The target is GlcG protein from Pseudomonadota: MSDRNSVSDVYLRPQITLSAAKKIIAAALNAAKESNLSLSVAVVDAAGDLTAFERSDRASGVTIDVALAKARTAARLQAPSKLFEDFINSGLNSFLATPGVTPLQGGVPVVVDGQVIGAVGVSGASGEEDNAIATRAAAAL

The starting antibody Fv, with heavy (HC) and light (LC) chains each numbered sequentially: VH: EVQLVESGGGLVQPGGSLRLSCAASGFTLNNYSMTWVRQAPGKGLEWVSVIFLFGVTAYADSVKGRFTISRHNSKNTLFLQMNSLRAEDTAVYYCAREDGPRGLVVWGQGTTVTVSS VL: DIQMTQSPSSLSASVGDRVTITCRASQSTDDDLNWYQQKPGKAPKLLIFAASISHTGAPSRFSGSGSGTDFTLTISSLQPEDFATYYCQQNKNSIRRTFGQGTKLEIK

In silico complex, binder last:
Amino acid sequence: MSDRNSVSDVYLRPQITLSAAKKIIAAALNAAKESNLSLSVAVVDAAGDLTAFERSDRASGVTIDVALAKARTAARLQAPSKLFEDFINSGLNSFLATPGVTPLQGGVPVVVDGQVIGAVGVSGASGEEDNAIATRAAAAL
Amino acid sequence: EVQLVESGGGLVQPGGSLRLSCAASGFTLNNYSMTWVRQAPGKGLEWVSVIFLFGVTAYADSVKGRFTISRHNSKNTLFLQMNSLRAEDTAVYYCAREDGPRGLVVWGQGTTVTVSS
Amino acid sequence: DIQMTQSPSSLSASVGDRVTITCRASQSTDDDLNWYQQKPGKAPKLLIFAASISHTGAPSRFSGSGSGTDFTLTISSLQPEDFATYYCQQNKNSIRRTFGQGTKLEIK
């Protein structure tokens, strides 16, 4: 006797909420304050669409677009944006041609129960400082 | 439930070949970076190989040219093809999944490879 | 490659002791360092990532500290289930991620 299986044309995946995005931004800005850093922090959903954004008063305007681009990159890769920075710095230069990817560290996926629900991007300090803050913020949930 | 199960280990003579499998369940394997780590008897963990998105691979110097990491997406399975095996390749082999910023979070139980005459 | 050196290679301690294990990198890893626990016959389990962030389910008695080249795992009050081997791993290089040689923690 065979069991029937259903096949669906859709699948379900978790998405970040605004409430969760605000917690992530707060964690990032608190970490920045501890180090006297002025940053832009962007949180995007799993598709890379902006969910929430905050900028420190003294963060430069360029940090706005860079933070968003790092977040979008991490969401779409489902991996830290640092991965592509490391690819390119190791000599895999053709990855510079990847459409829609900003290969600058500081974008980190937000993972819940092993699934990427969104990503956070941080810009305004060194790449290493941006990435450390993003990593800490992504773990805030 | 997310799970990794290795298989294909066994006893093989030096110069022989073996293919390890790592079956993934609860997630789509091709969406993640996947790593092989080995541990010789009584020794520490040694990174062996990784496969990333877009087919980028890397190998430890000790196995480069002899081992090949690959995946079969329709079977949701990671492979390690091991050729020209040596006694120093004797180890438990683990597959592991990268979990975003956390590194290697999901591990299999390991499969044992013994290379001896 | 970044070489990771753990100290000590092994130690004996009693239940209730505070234990400190160190990991030194041959060059800066920023905060990109993980700690794993491995019990005999089992796969490693992640305890700490990004030098000091506890992984979900890690007991609160485990804490990590340090940055750059010098890192520490501390167990505040050793429990019977903590007798295991502990490994650090650098994640500064996203492609080539090296492990320390391990620290075996034994009872008494």
């Amino acid at each position: 006797m065979s069991d029937r299986n259903s096949v669906s044309d859709v699948y379900l995946r978790p998405q970040i909420t605004l409430s969760a995005a605000k917690k992530i931004i707060a964690a990032a800005l608190n970490a920045a304050k501890e180090s006297n850093l002025s940053l832009s922090v962007a949180v995007v959903d799993a598709a890379g669409d902006l969910t929430a954004f905050e900028r420190s008063d003294r963060a430069s305007g360029v940090t706005i677009d860079v933070a968003l681009a790092k977040a979008r990159t991490a969401a779409r890769l489902q991996a830290p944006s640092k991965l592509f920075e490391d690819f390119i710095n190791s000599g895999l230069n053709s990855f510079l041609a990847t459409p829609g990817v900003t290969p600058l560290q500081g974008g980190v996926p937000v993972v819940v129960d092993g699934q990427v629900i969104g990503a956070v991007g941080v810009s305004g300090a060194s790449g290493e400082e941006d990435n450390a803050i993003a990593t800490r913020a992504a773990a805030a949930l | 439930e997310v799970q990794l199960v290795e298989s294909g280990g066994g006893l093989v003579q030096p110069g022989g070949s073996l293919r390890l499998s790592c079956a993934a369940s609860g997630f789509t394997l091709n969406n993640y970076s996947m790593t092989w780590v080995r541990q010789a008897p009584g020794k520490g963990l040694e990174w062996v190989s990784v496969i990333f998105l877009f087919g980028v691979t890397a190998y430890a110097d000790s196995v480069k040219g002899r081992f090949t990491i690959s995946r079969h997406n329709s079977k949701n399975t990671l492979f390690l093809q091991m050729n020209s095996l040596r006694a120093e390749d004797t180890a438990v082999y683990y597959c592991a999944r990268e979990d975003g910023p956390r590194g290697l979070v999901v591990w299999g139980q390991g499969t044992t490879v013994t290379v001896s005459s | 490659d970044i070489q990771m050196t753990q100290s000590p290679s092994s130690l004996s301690a009693s239940v209730g002791d505070r234990v400190t294990i160190t990991c030194r990198a041959s060059q800066s890893t920023d905060d990109d360092l993980n700690w794993y626990q491995q019990k005999p016959g089992k796969a490693p389990k992640l305890l700490i990532f990004a030098a000091s962030i506890s992984h979900t389910g890690a007991p609160s008695r485990f804490s990590g500290s340090g940055s750059g080249t010098d890192f520490t795992l501390t167990i505040s009050s050793l429990q019977p289930e903590d007798f295991a081997t502990y490994y650090c791993q650098q994640n500064k290089n996203s492609i080539r991620r090296t492990f320390g040689q391990g620290t075996k923690l034994e009872i008494k």

All structures and binding changes here are computed predictions, not measurements.

Could LC F49Y + S94R weaken the interaction? LC Phe49 rests against target Ala139, while LC Ser94 hydrogen-bonds to target Lys82 and Asp86 and touches Leu83.

Prediction: Yes, it likely weakens it greatly. Both new side chains only graze the target. Arginine may be too long for serine's close-range bonds, though the tyrosine could also contribute.

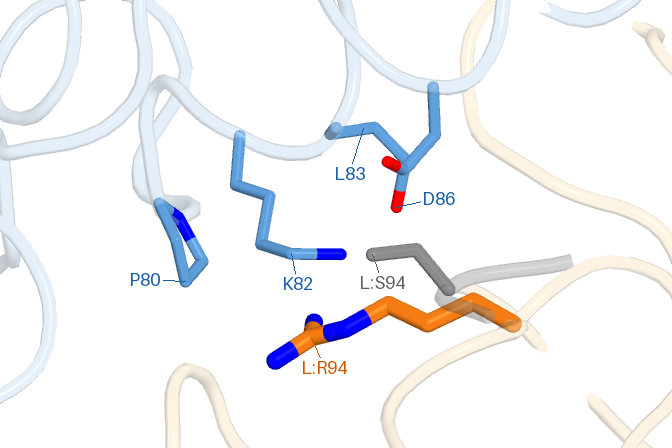
LC S94R with target Pro80, Lys82, Leu83 and Asp86 (old side chain gray, new orange, target blue). Dashes in these pictures mark polar contacts in a single prediction; the text follows the consensus of the predictions, so the two can differ.

Is HC F54L + P101V deleterious to binding? HC Phe54 lies against target Phe84 and Phe95, and HC Pro101 against Val108.

Prediction: No, it is about neutral. Leucine keeps both aromatic partners, and valine reaches target Pro80 and Thr135 as well as Val108. Both sites seem to tolerate modest hydrophobic swaps.

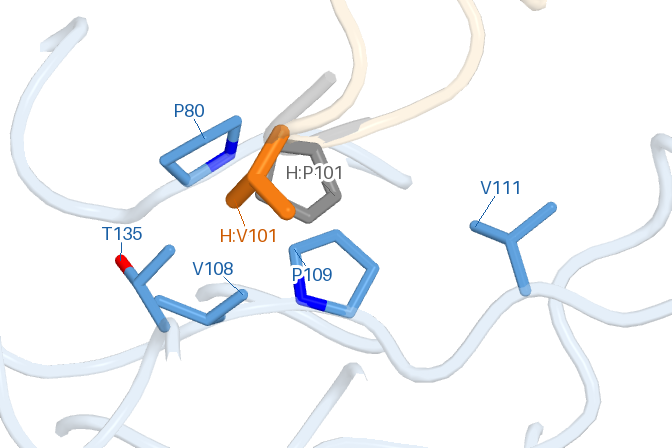
HC P101V with target Pro80, Val108, Pro109, Val111 and Thr135.

Would LC K92P + S94K lose grip on the target? LC Lys92 forms a salt bridge with target Glu128 and a backbone hydrogen bond to Lys82; LC Ser94 bonds to Lys82 and Asp86.

Prediction: Yes, its grip would loosen drastically. No reliable binding arrangement emerges, so new contacts are unknown. Proline may distort CDR-L3, or lysine may crowd serine's site.

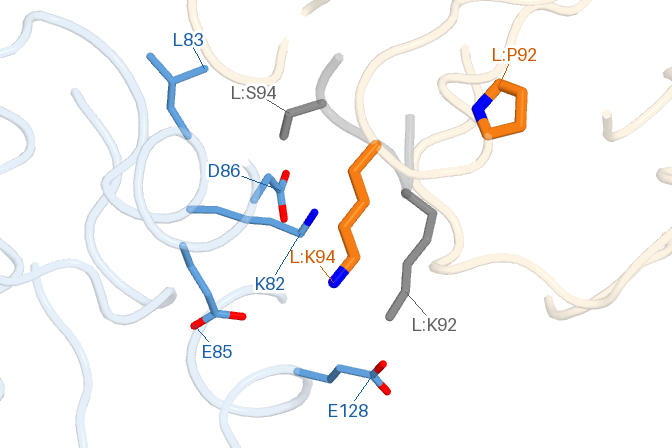
LC K92P + S94K with target Lys82, Leu83, Glu85, Asp86 and Glu128.

Would HC N31S + L53M bind better or worse than the current lead, still the starting design? HC Asn31 only brushes target Gln78, and HC Leu53 brushes Leu77.

Prediction: Neither; about the same. Serine finds no lasting partner, while methionine settles against target Leu77. Both positions appear peripheral.

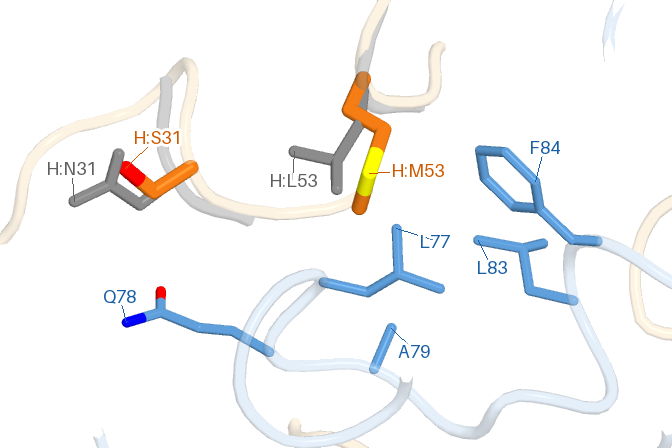
HC N31S + L53M with target Leu77, Gln78, Ala79, Leu83 and Phe84.

Is binding stronger or weaker with HC F54W + LC S94R? HC Phe54 meets target Phe84 and Phe95, and LC Ser94 bonds to Lys82 and Asp86.

Prediction: Much weaker. The model cannot place this mutant with confidence. Every long, positive residue tried at LC 94 has accompanied a steep decline, making arginine a suspect, but tryptophan's bulk cannot be excluded.

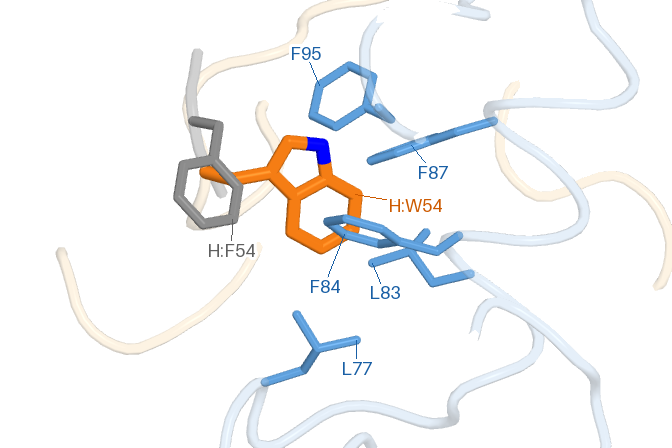
HC F54W, overlaid on the earlier design's pose, with target Leu77, Leu83, Phe84, Phe87 and Phe95.

How does binding shift, if at all, with HC F54S alone? The original ring contacts target Phe84 and Phe95.

Prediction: It shifts downward. Serine retains target Phe95 but loses Phe84. Since leucine reaches both in a neutral mutant, this site probably needs hydrophobic bulk more than aromaticity.

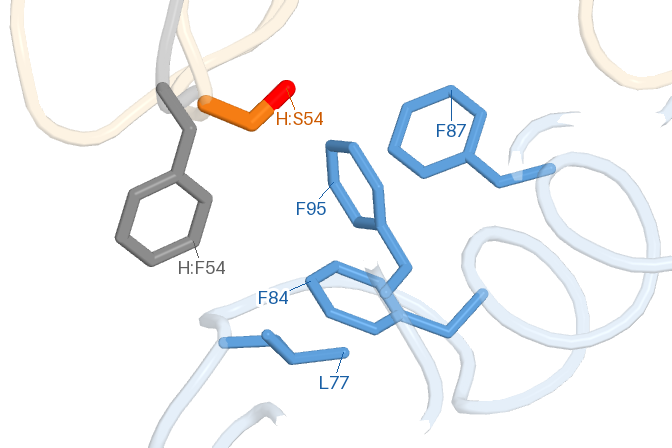
HC F54S with target Leu77, Phe84, Phe87 and Phe95.

Could LC I95L weaken the interaction? LC Ile95 sits against target Phe87.

Prediction: Unlikely; it should strengthen it, and this mutant becomes the current lead. Leucine touches target Asp86 as well as Phe87. LC Asp32 gains a salt bridge to Lys82, although LC Ser94 loses some contacts. Moving the side chain's branch outward may let the loop seat better.

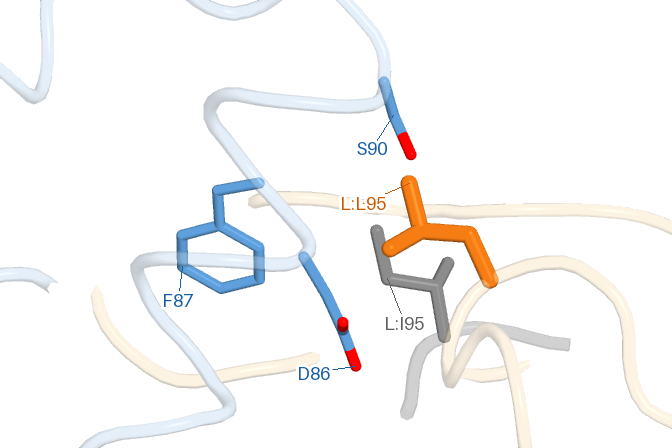
LC I95L with target Asp86, Phe87 and Ser90.

Is HC G100L + LC D32Y deleterious to binding? HC Gly100 hardly reaches target Pro80, and LC Asp32 pairs with Lys82.

Prediction: No; it is advantageous, and both substitutions are carried forward. Leucine covers target Pro80 and Leu83, while tyrosine lies along Lys82 and hydrogen-bonds to Gln105 and Asn131. Together they plausibly fill enough space to outweigh the lost salt bridge, though their shares are unknown.

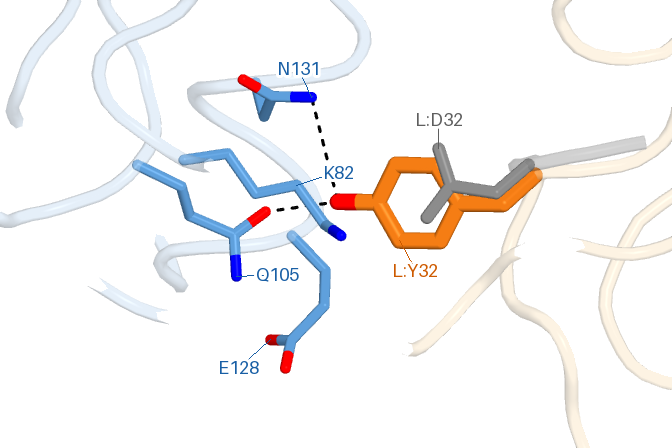
LC D32Y with target Lys82, Gln105, Glu128 and Asn131.

Would LC D31I lose grip on the target? LC Asp31 rests on target Ala132.

Prediction: No, its grip stays about the same, and the lead is unchanged. Isoleucine adds target Thr135, but LC Tyr32 loses its bond to Gln105, so the effects may cancel.

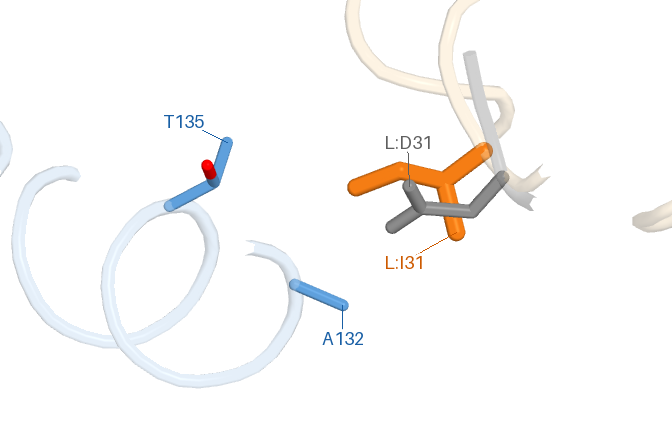
LC D31I with target Ala132 and Thr135.

Would HC V56W bind better or worse than the current lead? HC Val56 nestles among target Phe87, Leu92 and Phe95.

Prediction: Worse. Tryptophan keeps both phenylalanines but loses Leu92, and CDR-H3 gives up contacts with Pro80 and Leu83. The large ring probably displaces the antibody, at a cost that new hydrogen bonds elsewhere do not repay.

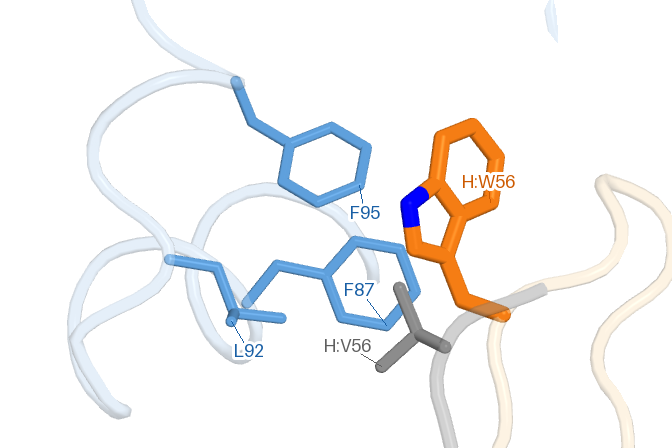
HC V56W with target Phe87, Leu92 and Phe95.

Is binding stronger or weaker with LC S94G + L95R? LC Ser94 bonds to target Asp86 through both backbone and side chain, and LC Leu95 contacts Phe87.

Prediction: Much weaker. Arginine reaches target Phe87 and Leu92 and bonds to Ser90, but glycine scarcely meets Asp86, and LC Lys92 loses its bond to Lys82. Losing serine's anchor and placing charge on a hydrophobic patch could both hurt.

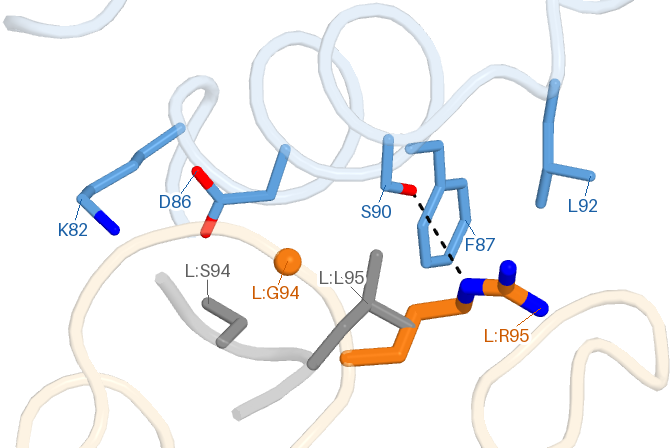
LC S94G + L95R with target Lys82, Asp86, Phe87, Ser90 and Leu92.

How does binding shift, if at all, with HC L53H + LC I53E? HC Leu53 skims target Leu77 and Phe87, while LC Ile53 covers Thr135, Arg136 and Ala139.

Prediction: It shifts downward. Histidine remains marginal. Glutamate forms a salt bridge with target Arg136 but abandons Thr135 and Ala139. An exposed ion pair may be a poor trade for nonpolar coverage, though histidine may share the blame.

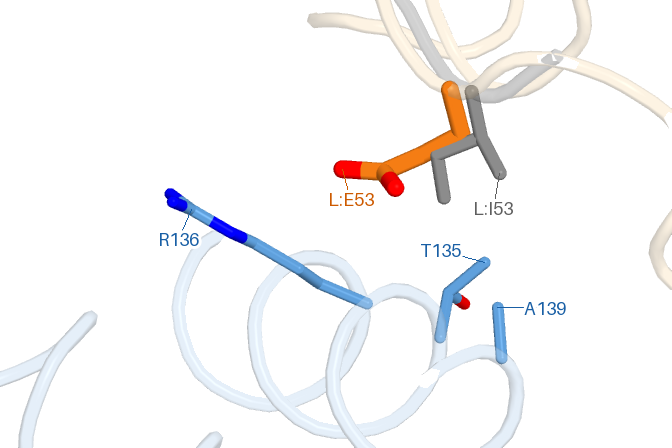
LC I53E with target Thr135, Arg136 and Ala139.

Could LC D31T + I53L weaken the interaction? LC Asp31 touches target Ala132, and LC Ile53 spans Thr135, Arg136 and Ala139.

Prediction: Unlikely; it should strengthen it, and both substitutions join the current lead. Threonine makes little contact, and leucine keeps Thr135 and Arg136. Elsewhere, HC Phe54 gains Leu77, LC Phe49 gains Thr135 and LC Asn93 bonds to Ser90, while other contacts disappear, including LC Tyr32's bond to Asn131. The local contacts do not explain the gain; a small overall repositioning might.

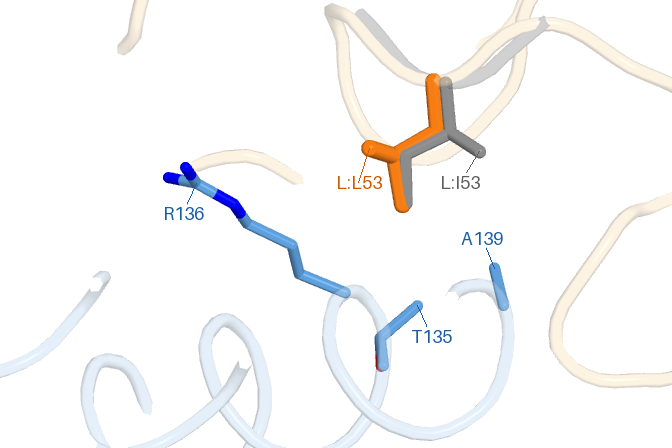
LC I53L with target Thr135, Arg136 and Ala139.

Is HC P101W + LC T31Y deleterious to binding? HC Pro101 fits against target Pro80, Val108 and Thr135, while LC Thr31 grazes Ala132.

Prediction: Yes, severely. Tryptophan trades Thr135 for Pro109 and Val111, and tyrosine bonds to Asn131 and Ala132. However, LC Tyr32 loses Gln105, LC Asp30 loses Glu128 and HC Phe54 loses Leu77. Either large ring might wedge the interface out of position.

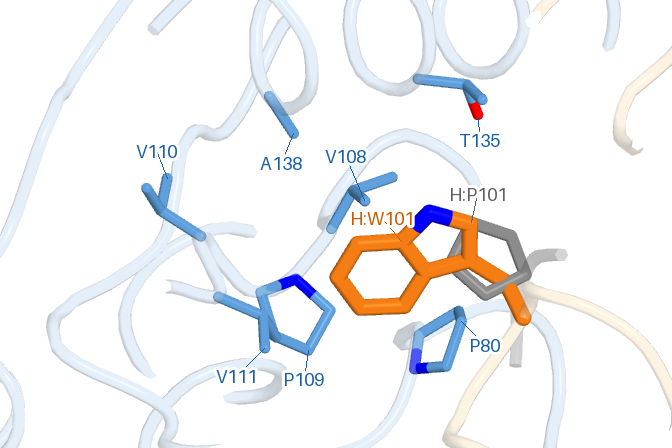
HC P101W with target Pro80, Val108, Pro109, Val110, Val111, Thr135 and Ala138.

Would LC K92E lose grip on the target? In the current lead, LC Lys92 makes a backbone hydrogen bond to target Lys82.

Prediction: Yes, its grip would loosen. The backbone bond survives, but LC Asn93 loses its bond to Ser90. Glutamate may be repelled by target Glu128, lysine's partner in the starting design, which already has LC Asp30 nearby.

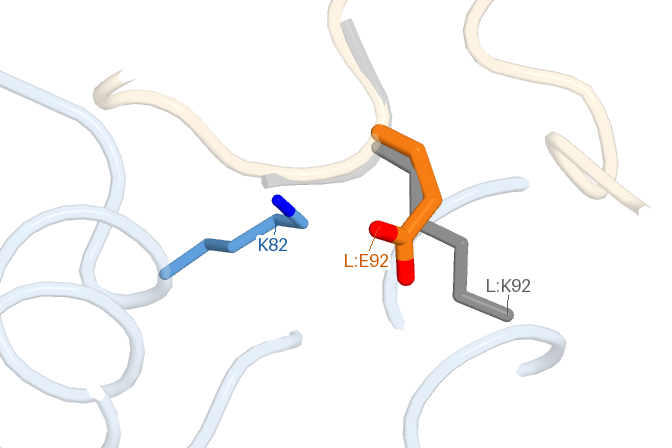
LC K92E with target Lys82.

The best design carries HC G100L and LC D31T + D32Y + I53L + I95L, and is predicted to bind far better than the start: VH: EVQLVESGGGLVQPGGSLRLSCAASGFTLNNYSMTWVRQAPGKGLEWVSVIFLFGVTAYADSVKGRFTISRHNSKNTLFLQMNSLRAEDTAVYYCAREDLPRGLVVWGQGTTVTVSS VL: DIQMTQSPSSLSASVGDRVTITCRASQSTDTYLNWYQQKPGKAPKLLIFAASLSHTGAPSRFSGSGSGTDFTLTISSLQPEDFATYYCQQNKNSLRRTFGQGTKLEIK

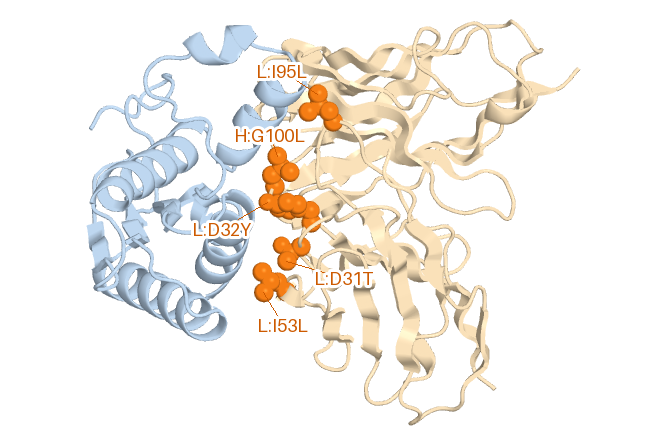
The final complex, with target pale blue, binder pale orange and substituted side chains as orange spheres.

The predictions favor hydrophobic side chains of measured size over the target's Leu83, Phe84, Phe87, Leu92 and Phe95 patch: phenylalanine at HC 52, phenylalanine or leucine at HC 54, compact valine at HC 56 and leucine at LC 95. Around target Pro80 and Val108, they favor leucine at HC 100 and proline or valine at HC 101. Leucine at LC 53, tested together with threonine at LC 31, suits target Thr135 and Arg136.

On the polar side, they favor serine at LC 94 for target Asp86, lysine at LC 92 near Lys82 and Glu128, and tyrosine at LC 32, introduced alongside HC Leu100, for Lys82 and Gln105.

They disfavor serine at HC 54, tryptophan at HC 56 and glutamate at LC 92. Paired substitutions also caution against replacing LC Ser94, charging LC 53 or 95, and putting tryptophan at HC 54 or 101. Added contacts appear to help only when the existing fit survives.